The target was a bacterial ester cyclase.

Target sequence: MPEADNQAILIHFIEQIWNQGNFDDVESVVAPRYTIHRDPGDPWEGQTLDRETFKKRVLYSRTAFPDLRFIIEEVVAAAGKVAIGWYFTGTHRGDLPGVPASGQKINMPGLTIYYFNQGQISGHWQVIDRLGFLAQVGLLGNL

Starting nanobody, numbered sequentially along the chain: EVQLVESGGGVVQPGGSLRLSCVASRISYIIPIAAWYRQTPGNQRDWLATIFSSGGTTYADSVKGRFTVSRDNAKNTVYLQMNSLRPEDTALYYCRDVLNQYWGQGTLVTVSS

Predicted starting complex, target first:
């Protein structure tokens, strides 16, 4: 697979599925089985999702942050993977596990490695700035 | 089995335009994700643009603003409109079915005065 194909697919995936909530291309860009290899704090960590459950996971995030936007800042495509360094913005409007909706504007970086299987995104490995998030929503006040 | 056939290449002067076509051999087959690449002798194939089944597009910086990829699913055809052509655009242009990993045979574009 030319690595440029995987990069183009990932850019489209971030913009259409995550940023726009547009699922028209899920069946062409997301593999039938999508594994969350590492994502501490994610409710689906360690699971392999079908496409319907993948869509529910995206909608869960978009319900918590209806105006969410991922901005890709760094991209490395190699070895059947695309790694991105990104910056997230969103307004915390929905409840998350242990984190009631705060109304706060959230800004945080993260890093995700996306796995590809035959030109489709088949999973990820992710770390986000959870400490920064909790601080912004006021849950770190008296550490 | 599906084959991809590019057409529309030729000789054009600098500043000119060409439209390339890519047709899949099976009439009912719609290319789920199509890409255009080009190659000069002795070099790797360079990615130019990708079009998704929804019509969404992504472009290489080198061609953004000059090249437009589009599709007509009823005709099972993907297009590359190339405007403001330069001598450095001279190359063999390939259509690619990204998911099934097929390449066409290429169509030659020559930009010279």
């Amino acid at each position: 697979m030319p690595e440029a194909d995987n990069q183009a697919i990932l850019i489209h995936f971030i913009e259409q599925i995550w940023n726009q909530g547009n699922f028209d291309d899920v069946e062409s860009v997301v593999a039938p089985r999508y594994t969350i290899h590492r994502d501490p704090g994610d409710p689906w960590e360690g699971q392999t999702l079908d496409r319907e459950t993948f869509k529910k996971r995206v909608l869960y995030s978009r319900t918590a942050f209806p105006d969410l936007r991922f901005i890709i800042e760094e991209v490395v495509a190699a070895a059947g993977k695309v790694a991105i360094g990104w910056y997230f913005t969103g307004t915390h409007r929905g409840d998350l596990p242990g984190v009631p909706a705060s109304g706060q504007k959230i800004n945080m970086p993260g890093l995700t490695i996306y796995y590809f299987n035959q030109g489709q995104i088949s999973g990820h490995w992710q770390v986000i700035d959870r400490l920064g998030f909790l601080a912004q929503v006021g849950l770190l006040g008296n550490l | 089995e599906v084959q991809l056939v590019e057409s529309g290449g030729g000789v054009v002067q600098p500043g000119g335009s060409l439209r390339l076509s890519c047709v899949a051999s099976r009439i009912s087959y719609i290319i789920p994700i199509a890409a255009w690449y080009r190659q000069t002798p002795g070099n790797q194939r360079d990615w130019l643009a990708t079009i998704f089944s929804s019509g969404g597009t992504t472009y290489a910086d080198s061609v953004k603003g000059r090249f437009t990829v589009s599709r007509d699913n009823a005709k099972n055809t993907v297009y590359l409109q190339m405007n403001s052509l330069r001598p450095e655009d001279t190359a063999l242009y390939y259509c690619r079915d990204v998911l099934n990993q097929y390449w066409g045979q290429g169509t030659l574009v020559t930009v010279s005065s």

All structures and binding changes described here were predicted by computation, and none was confirmed by measurement.

The starting nanobody served as the first template, the running best against which a variant was compared. The edit Leu99Asp replaced a CDR3 leucine that rested against target Ser28 and Gly119. Computed binding stayed about the same, and the template was kept. The aspartate only grazed target Ser28 and Gln118, which suggested that the leucine's packing had contributed little.

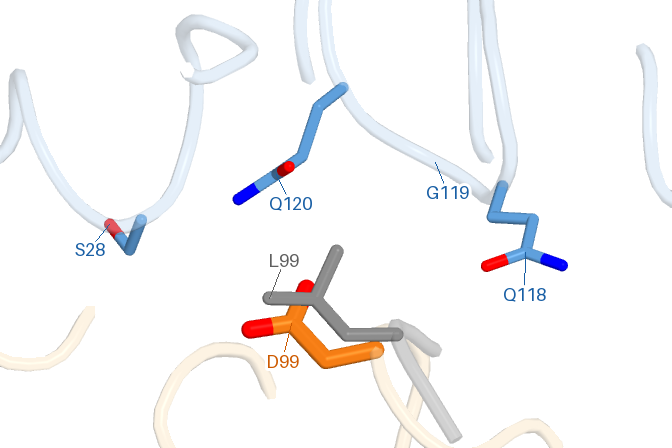
Leu99Asp near target Ser28, Gln118 and Gly119, with the old side chain gray, the new one orange and target residues blue. Here and below, any dashes link polar atoms that lie close in one sampled model; the description keeps to bonds found in a majority of the models.

Arg96His changed a CDR3 arginine that lay against target Pro2 and formed a salt bridge with target Asp5. This variant scored below the template. Histidine still reached Asp5, but through a hydrogen bond. Being shorter and mostly uncharged at neutral pH, it was probably a poorer partner for the carboxylate.

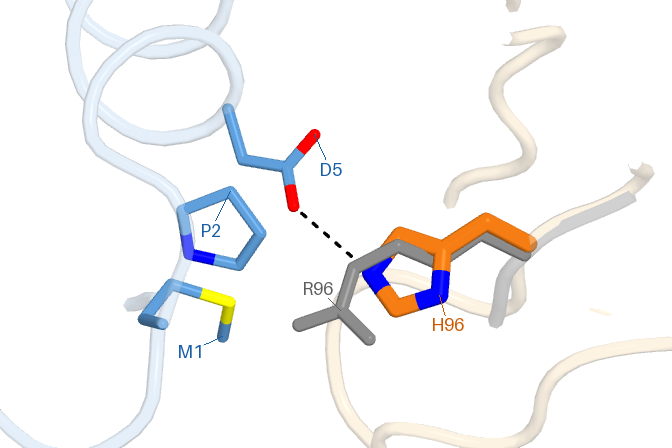
Arg96His with target Met1, Pro2 and Asp5.

In CDR1, Ile33Thr put a small polar residue where isoleucine had touched target Ile9 and Ser28. Computed binding went down sharply. Threonine held no stable contact, the nanobody shifted on the target, and binder Leu99 lost its contacts with target Ser28 and Gly119. The isoleucine's nonpolar bulk seemed to help set the position of the whole binder.

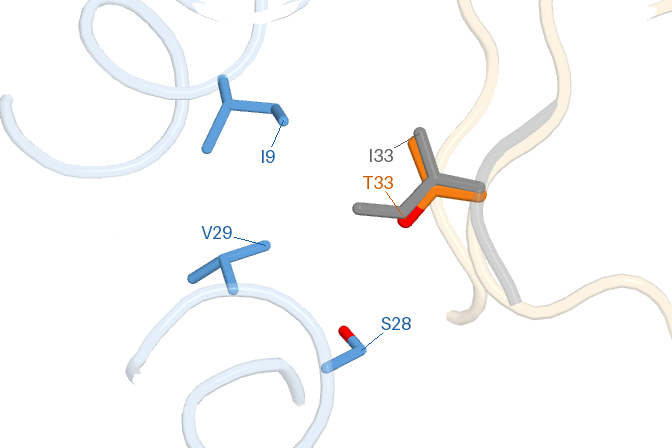
Ile33Thr beside target Ile9, Ser28 and Val29.

Leu99Arg exchanged the leucine next to target Ser28 and Gly119 for a long, positively charged side chain. The variant was predicted to bind more tightly and became the template. Arginine lay against target Gln120, although it also approached the like charge of target Arg51. Its reach may have supplied a contact that neither leucine nor aspartate made, enough to outweigh any repulsion.

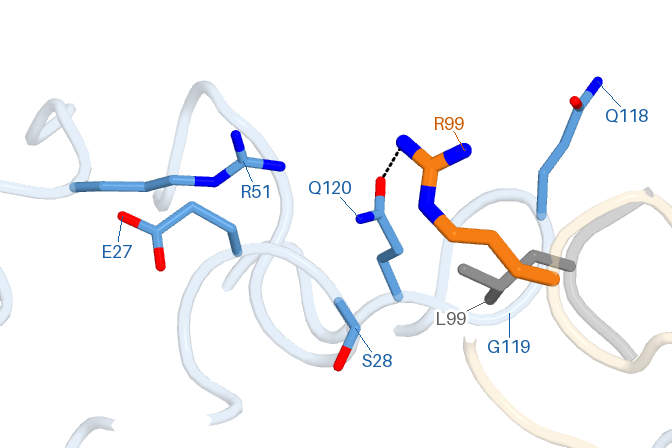
Leu99Arg among target Ser28, Arg51, Gly119 and Gln120.

On this template, Arg96Asn substituted a short, neutral amide for the arginine paired with target Asp5. The edit was expected to reduce affinity greatly. No reliable arrangement of the complex emerged, so the asparagine's contacts could not be read. Together with the histidine result, this pointed to a need for length and positive charge opposite Asp5.

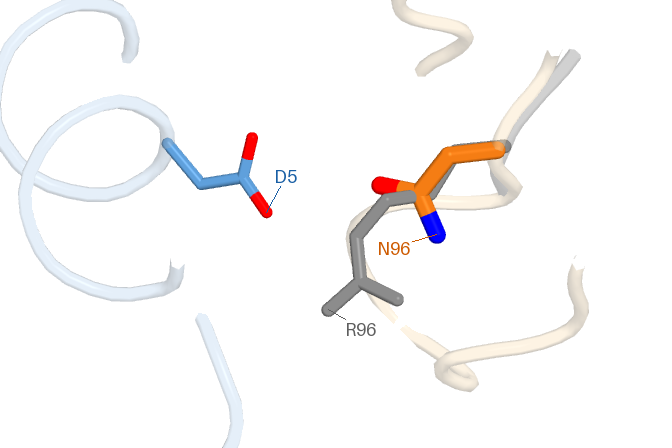
Arg96Asn with target Asp5.

Pro32Glu altered a CDR1 proline that had no lasting contact with the target. Computed binding went up, and the edit joined Leu99Arg in the template. The glutamate merely brushed target Ser28, so direct contacts did not explain the gain. Removing proline's constraint on the backbone might have let the loop settle more favorably.

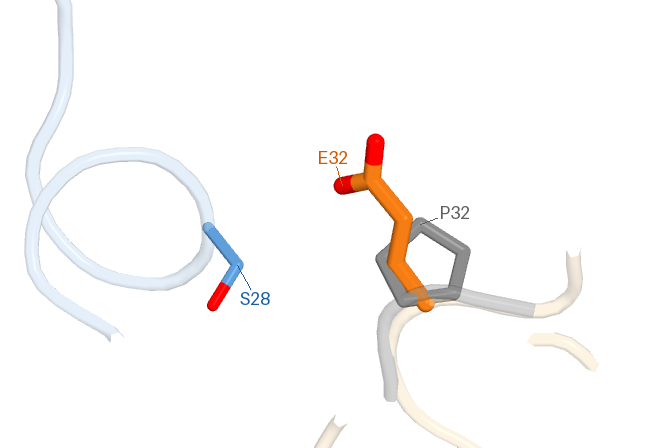
Pro32Glu with target Ser28.

Val98Asn placed a polar side chain in CDR3, where valine had leaned on target Asp5. The variant scored far below the template. Asparagine leaned on the same residue, leaving no obvious lost contact to blame. One possibility was that the amide gave up hydrogen bonds to water without finding replacements at the interface.

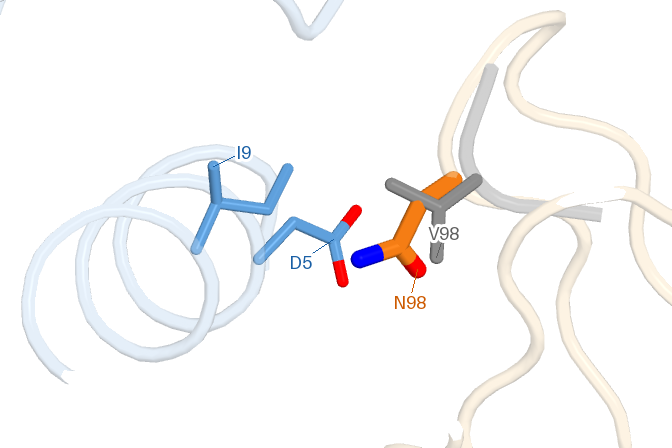
Val98Asn near target Asp5 and Ile9.

In CDR2, Thr50Tyr introduced a large aromatic ring in place of a threonine that sat against target Ala8. It was predicted to diminish binding severely. Tyrosine kept the Ala8 contact and both touched and hydrogen-bonded to target Asp5, but the binder's framework Trp47 came away from target Ala4 and Ala8. The ring probably crowded this part of the target helix, costing more than its new contacts returned.

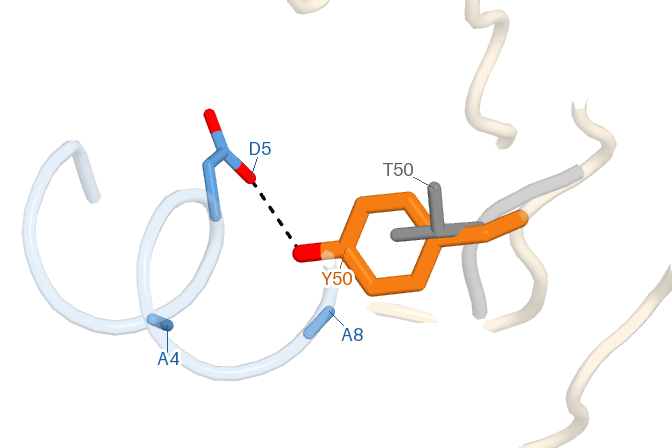
Thr50Tyr with target Ala4, Asp5 and Ala8.

Ile33Leu moved a single methyl branch in the side chain that met target Ile9 and Ser28. This variant was predicted to bind much more weakly. Leucine retained Ile9 but lost Ser28. Since threonine shared isoleucine's branching and leucine its size and hydrophobicity, the site appeared to require these features together.

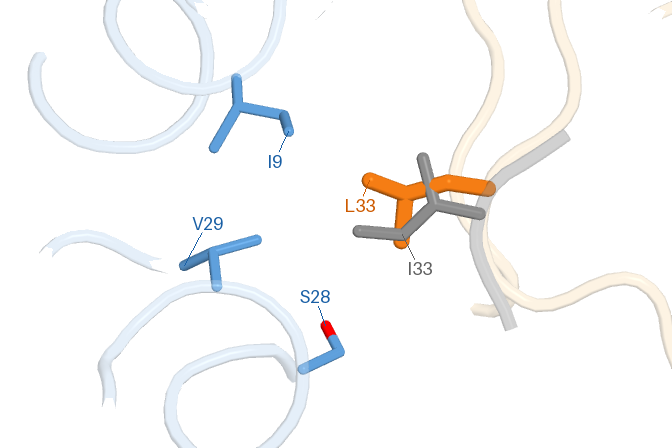
Ile33Leu beside target Ile9, Ser28 and Val29.

Ser28Gly removed the side chain of the binder's own Ser28, a CDR1 residue without a steady partner on the target. The variant scored about level with the template and was not carried forward. Glycine found no partner either, consistent with a position outside the interface.

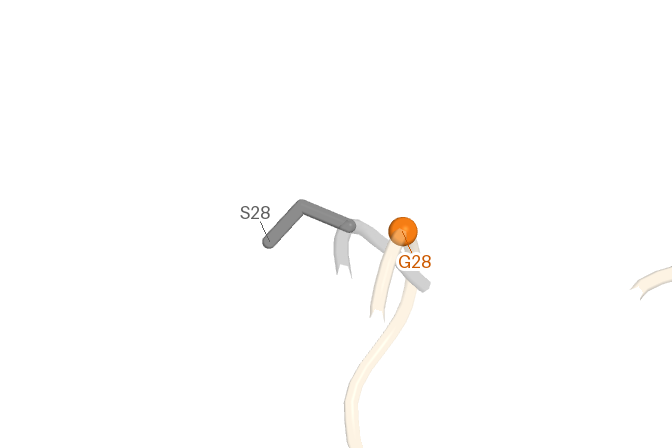
Ser28Gly in the binder, with no target residue near enough to be drawn.

Phe52Arg put a charged side chain in place of the CDR2 ring that nestled against target Ile9, His12 and Val29. Computed binding went down steeply. The variant could not be placed on the target with confidence, so its contacts were unknown. A flexible cation was presumably a poor match for this largely nonpolar patch.

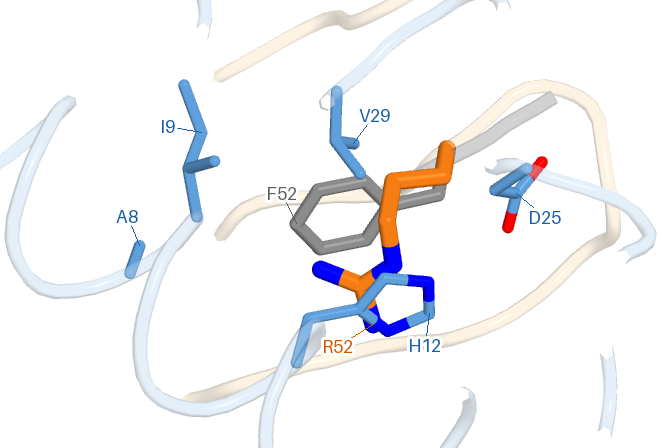
Phe52Arg laid onto the template's pose, with target Ile9, His12, Asp25 and Val29.

Phe52Ile replaced the same ring, against target Ile9, His12 and Val29, with a smaller hydrophobic group. It was expected to reduce affinity substantially. Isoleucine kept His12 but traded Ile9 and Val29 for target Asp25 and Ser28. Elsewhere, binder Glu32, Trp47 and Thr57 gained contacts with target Ser28, Ile11 and Gln16, respectively, while binder Ile33, Trp47 and Ser53 lost theirs with target Ile9, Ala4 and Asp25. Hydrophobicity alone seemed insufficient, and the broad, flat ring probably kept the surrounding contacts aligned.

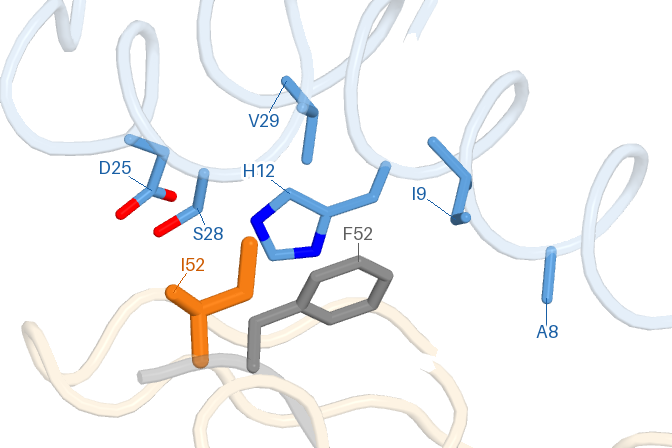
Phe52Ile among target Ile9, His12, Asp25, Ser28 and Val29.

Ser54Leu changed a CDR2 serine that hydrogen-bonded to target Asp25 through both its backbone and its side chain. The result scored far below the template. Leucine made neither bond and rested on target Asp24, while binder Ile33 lost target Ser28 and binder Trp47 lost target Ala8. A bulky nonpolar group likely could not hold the loop against the carboxylate as the hydroxyl had.

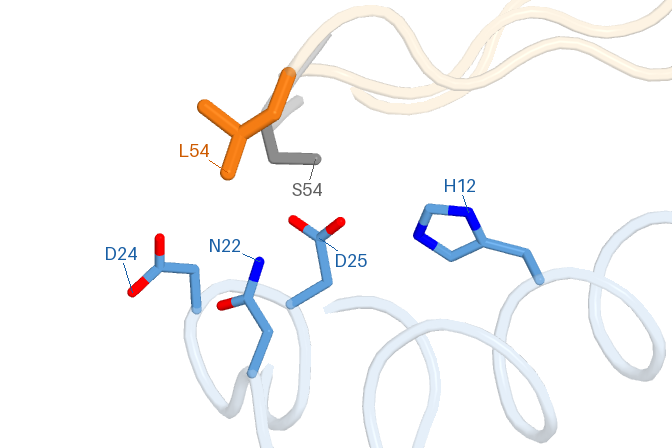
Ser54Leu near target Asp24 and Asp25.

Gly56Ala added a methyl group to a CDR2 residue that only skimmed target His12. The variant was predicted to bind more weakly. Alanine skimmed His12 too, and binder Thr58 gained a contact with target Ala8, so the contacts did not account for the decline. The turn may have relied on backbone angles that glycine adopts more easily.

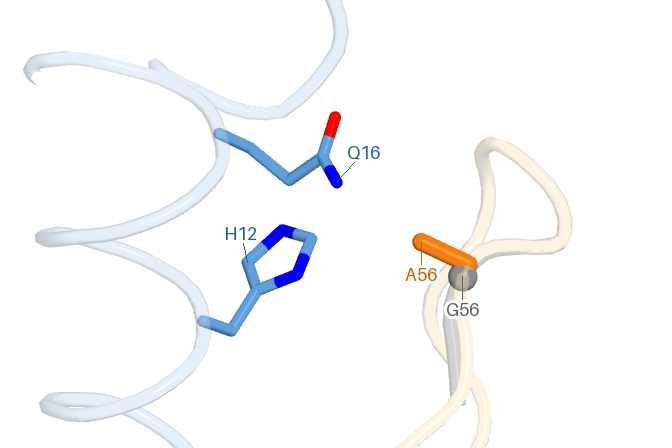
Gly56Ala with target His12 and Gln16.

Ser54Asn offered a larger polar side chain in place of the serine doubly hydrogen-bonded to target Asp25. Computed binding went down. Asparagine touched Asp25 without forming either bond. Binder Glu32 gained a hydrogen bond to target Ser28, but binder Ile33 parted from target Ile9 and Ser28. Polarity may have made the penalty milder than with leucine, yet the paired bonds apparently depended on serine's compact geometry.

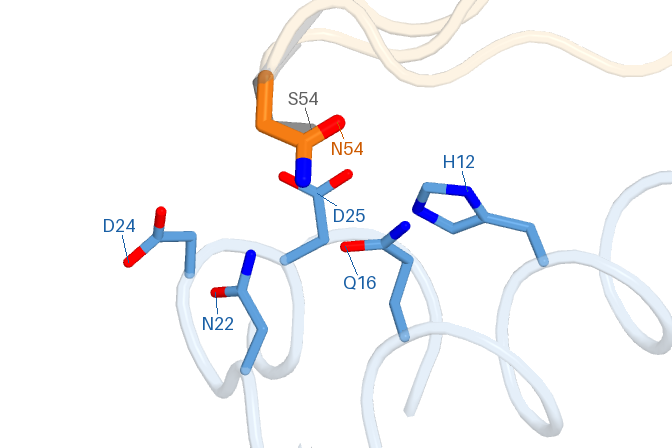
Ser54Asn near target Asn22, Asp24 and Asp25.

Thr50Phe set an aromatic ring without a hydroxyl where threonine met target Ala8. The edit was predicted to diminish binding greatly. Phenylalanine contacted target Asp5, Ala8 and Ile9, and binder Glu32 and Phe52 also picked up contacts. However, binder Ile33 lost target Ile9 and Ser28, and binder Trp47 lost target Ala4. As with tyrosine, extra bulk seemed to displace neighbors from more valuable positions.

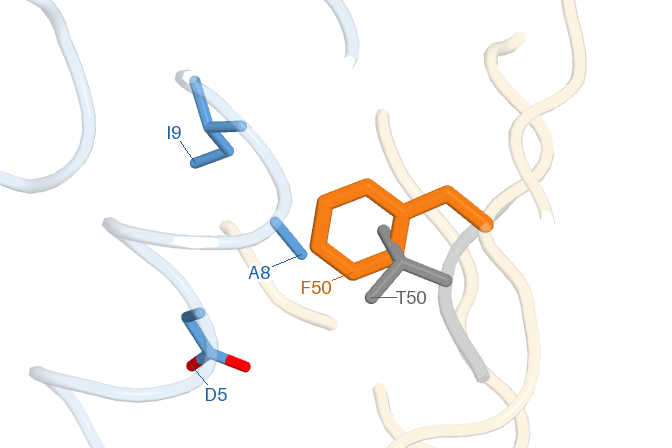
Thr50Phe with target Asp5, Ala8 and Ile9.

The best design overall carried Pro32Glu and Leu99Arg. It was predicted to bind much more tightly than the starting nanobody, and its interface was modelled with confidence.

Final sequence: EVQLVESGGGVVQPGGSLRLSCVASRISYIIEIAAWYRQTPGNQRDWLATIFSSGGTTYADSVKGRFTVSRDNAKNTVYLQMNSLRPEDTALYYCRDVRNQYWGQGTLVTVSS

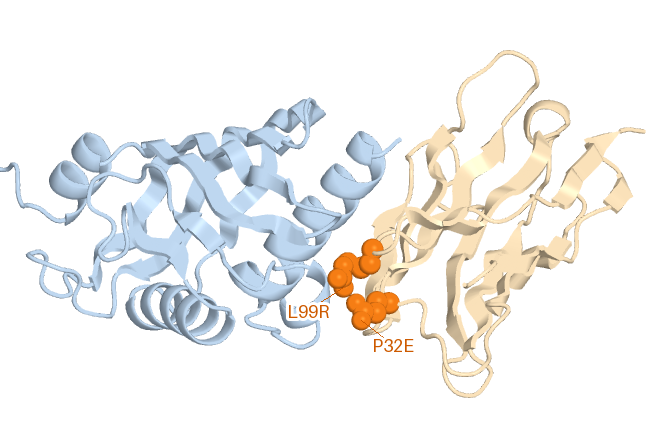
The final complex, with the target pale blue, the binder pale orange and the side chains from Pro32Glu and Leu99Arg as orange spheres.

The predictions favored a binder that fitted closely against the target's helices and satisfied two aspartates. Target Asp5 called for the long, positive side chain of binder Arg96, with a further hydrogen bond from framework Tyr37. Target Asp25 took hydrogen bonds from the small binder residues Ser53 and Ser54. Between these polar anchors, binder Ile33 supplied a branched hydrocarbon against target Ile9 and Ser28, and binder Phe52 an aromatic ring against target Ile9, His12 and Val29. A compact Thr50 in the binder appeared to leave room for its neighbor Trp47 to cover target Ala4 and Ala8.

The predicted gains lay at the margins, with glutamate at binder position 32 and an arginine at 99 that reached target Gln120. The predictions disfavored aromatic bulk at binder position 50, larger side chains at 54 or 56, a polar amide at 98, loss of the charge at 96, and even hydrophobic substitutes at 33 or 52. New contacts did not compensate when the established ones around them were disturbed.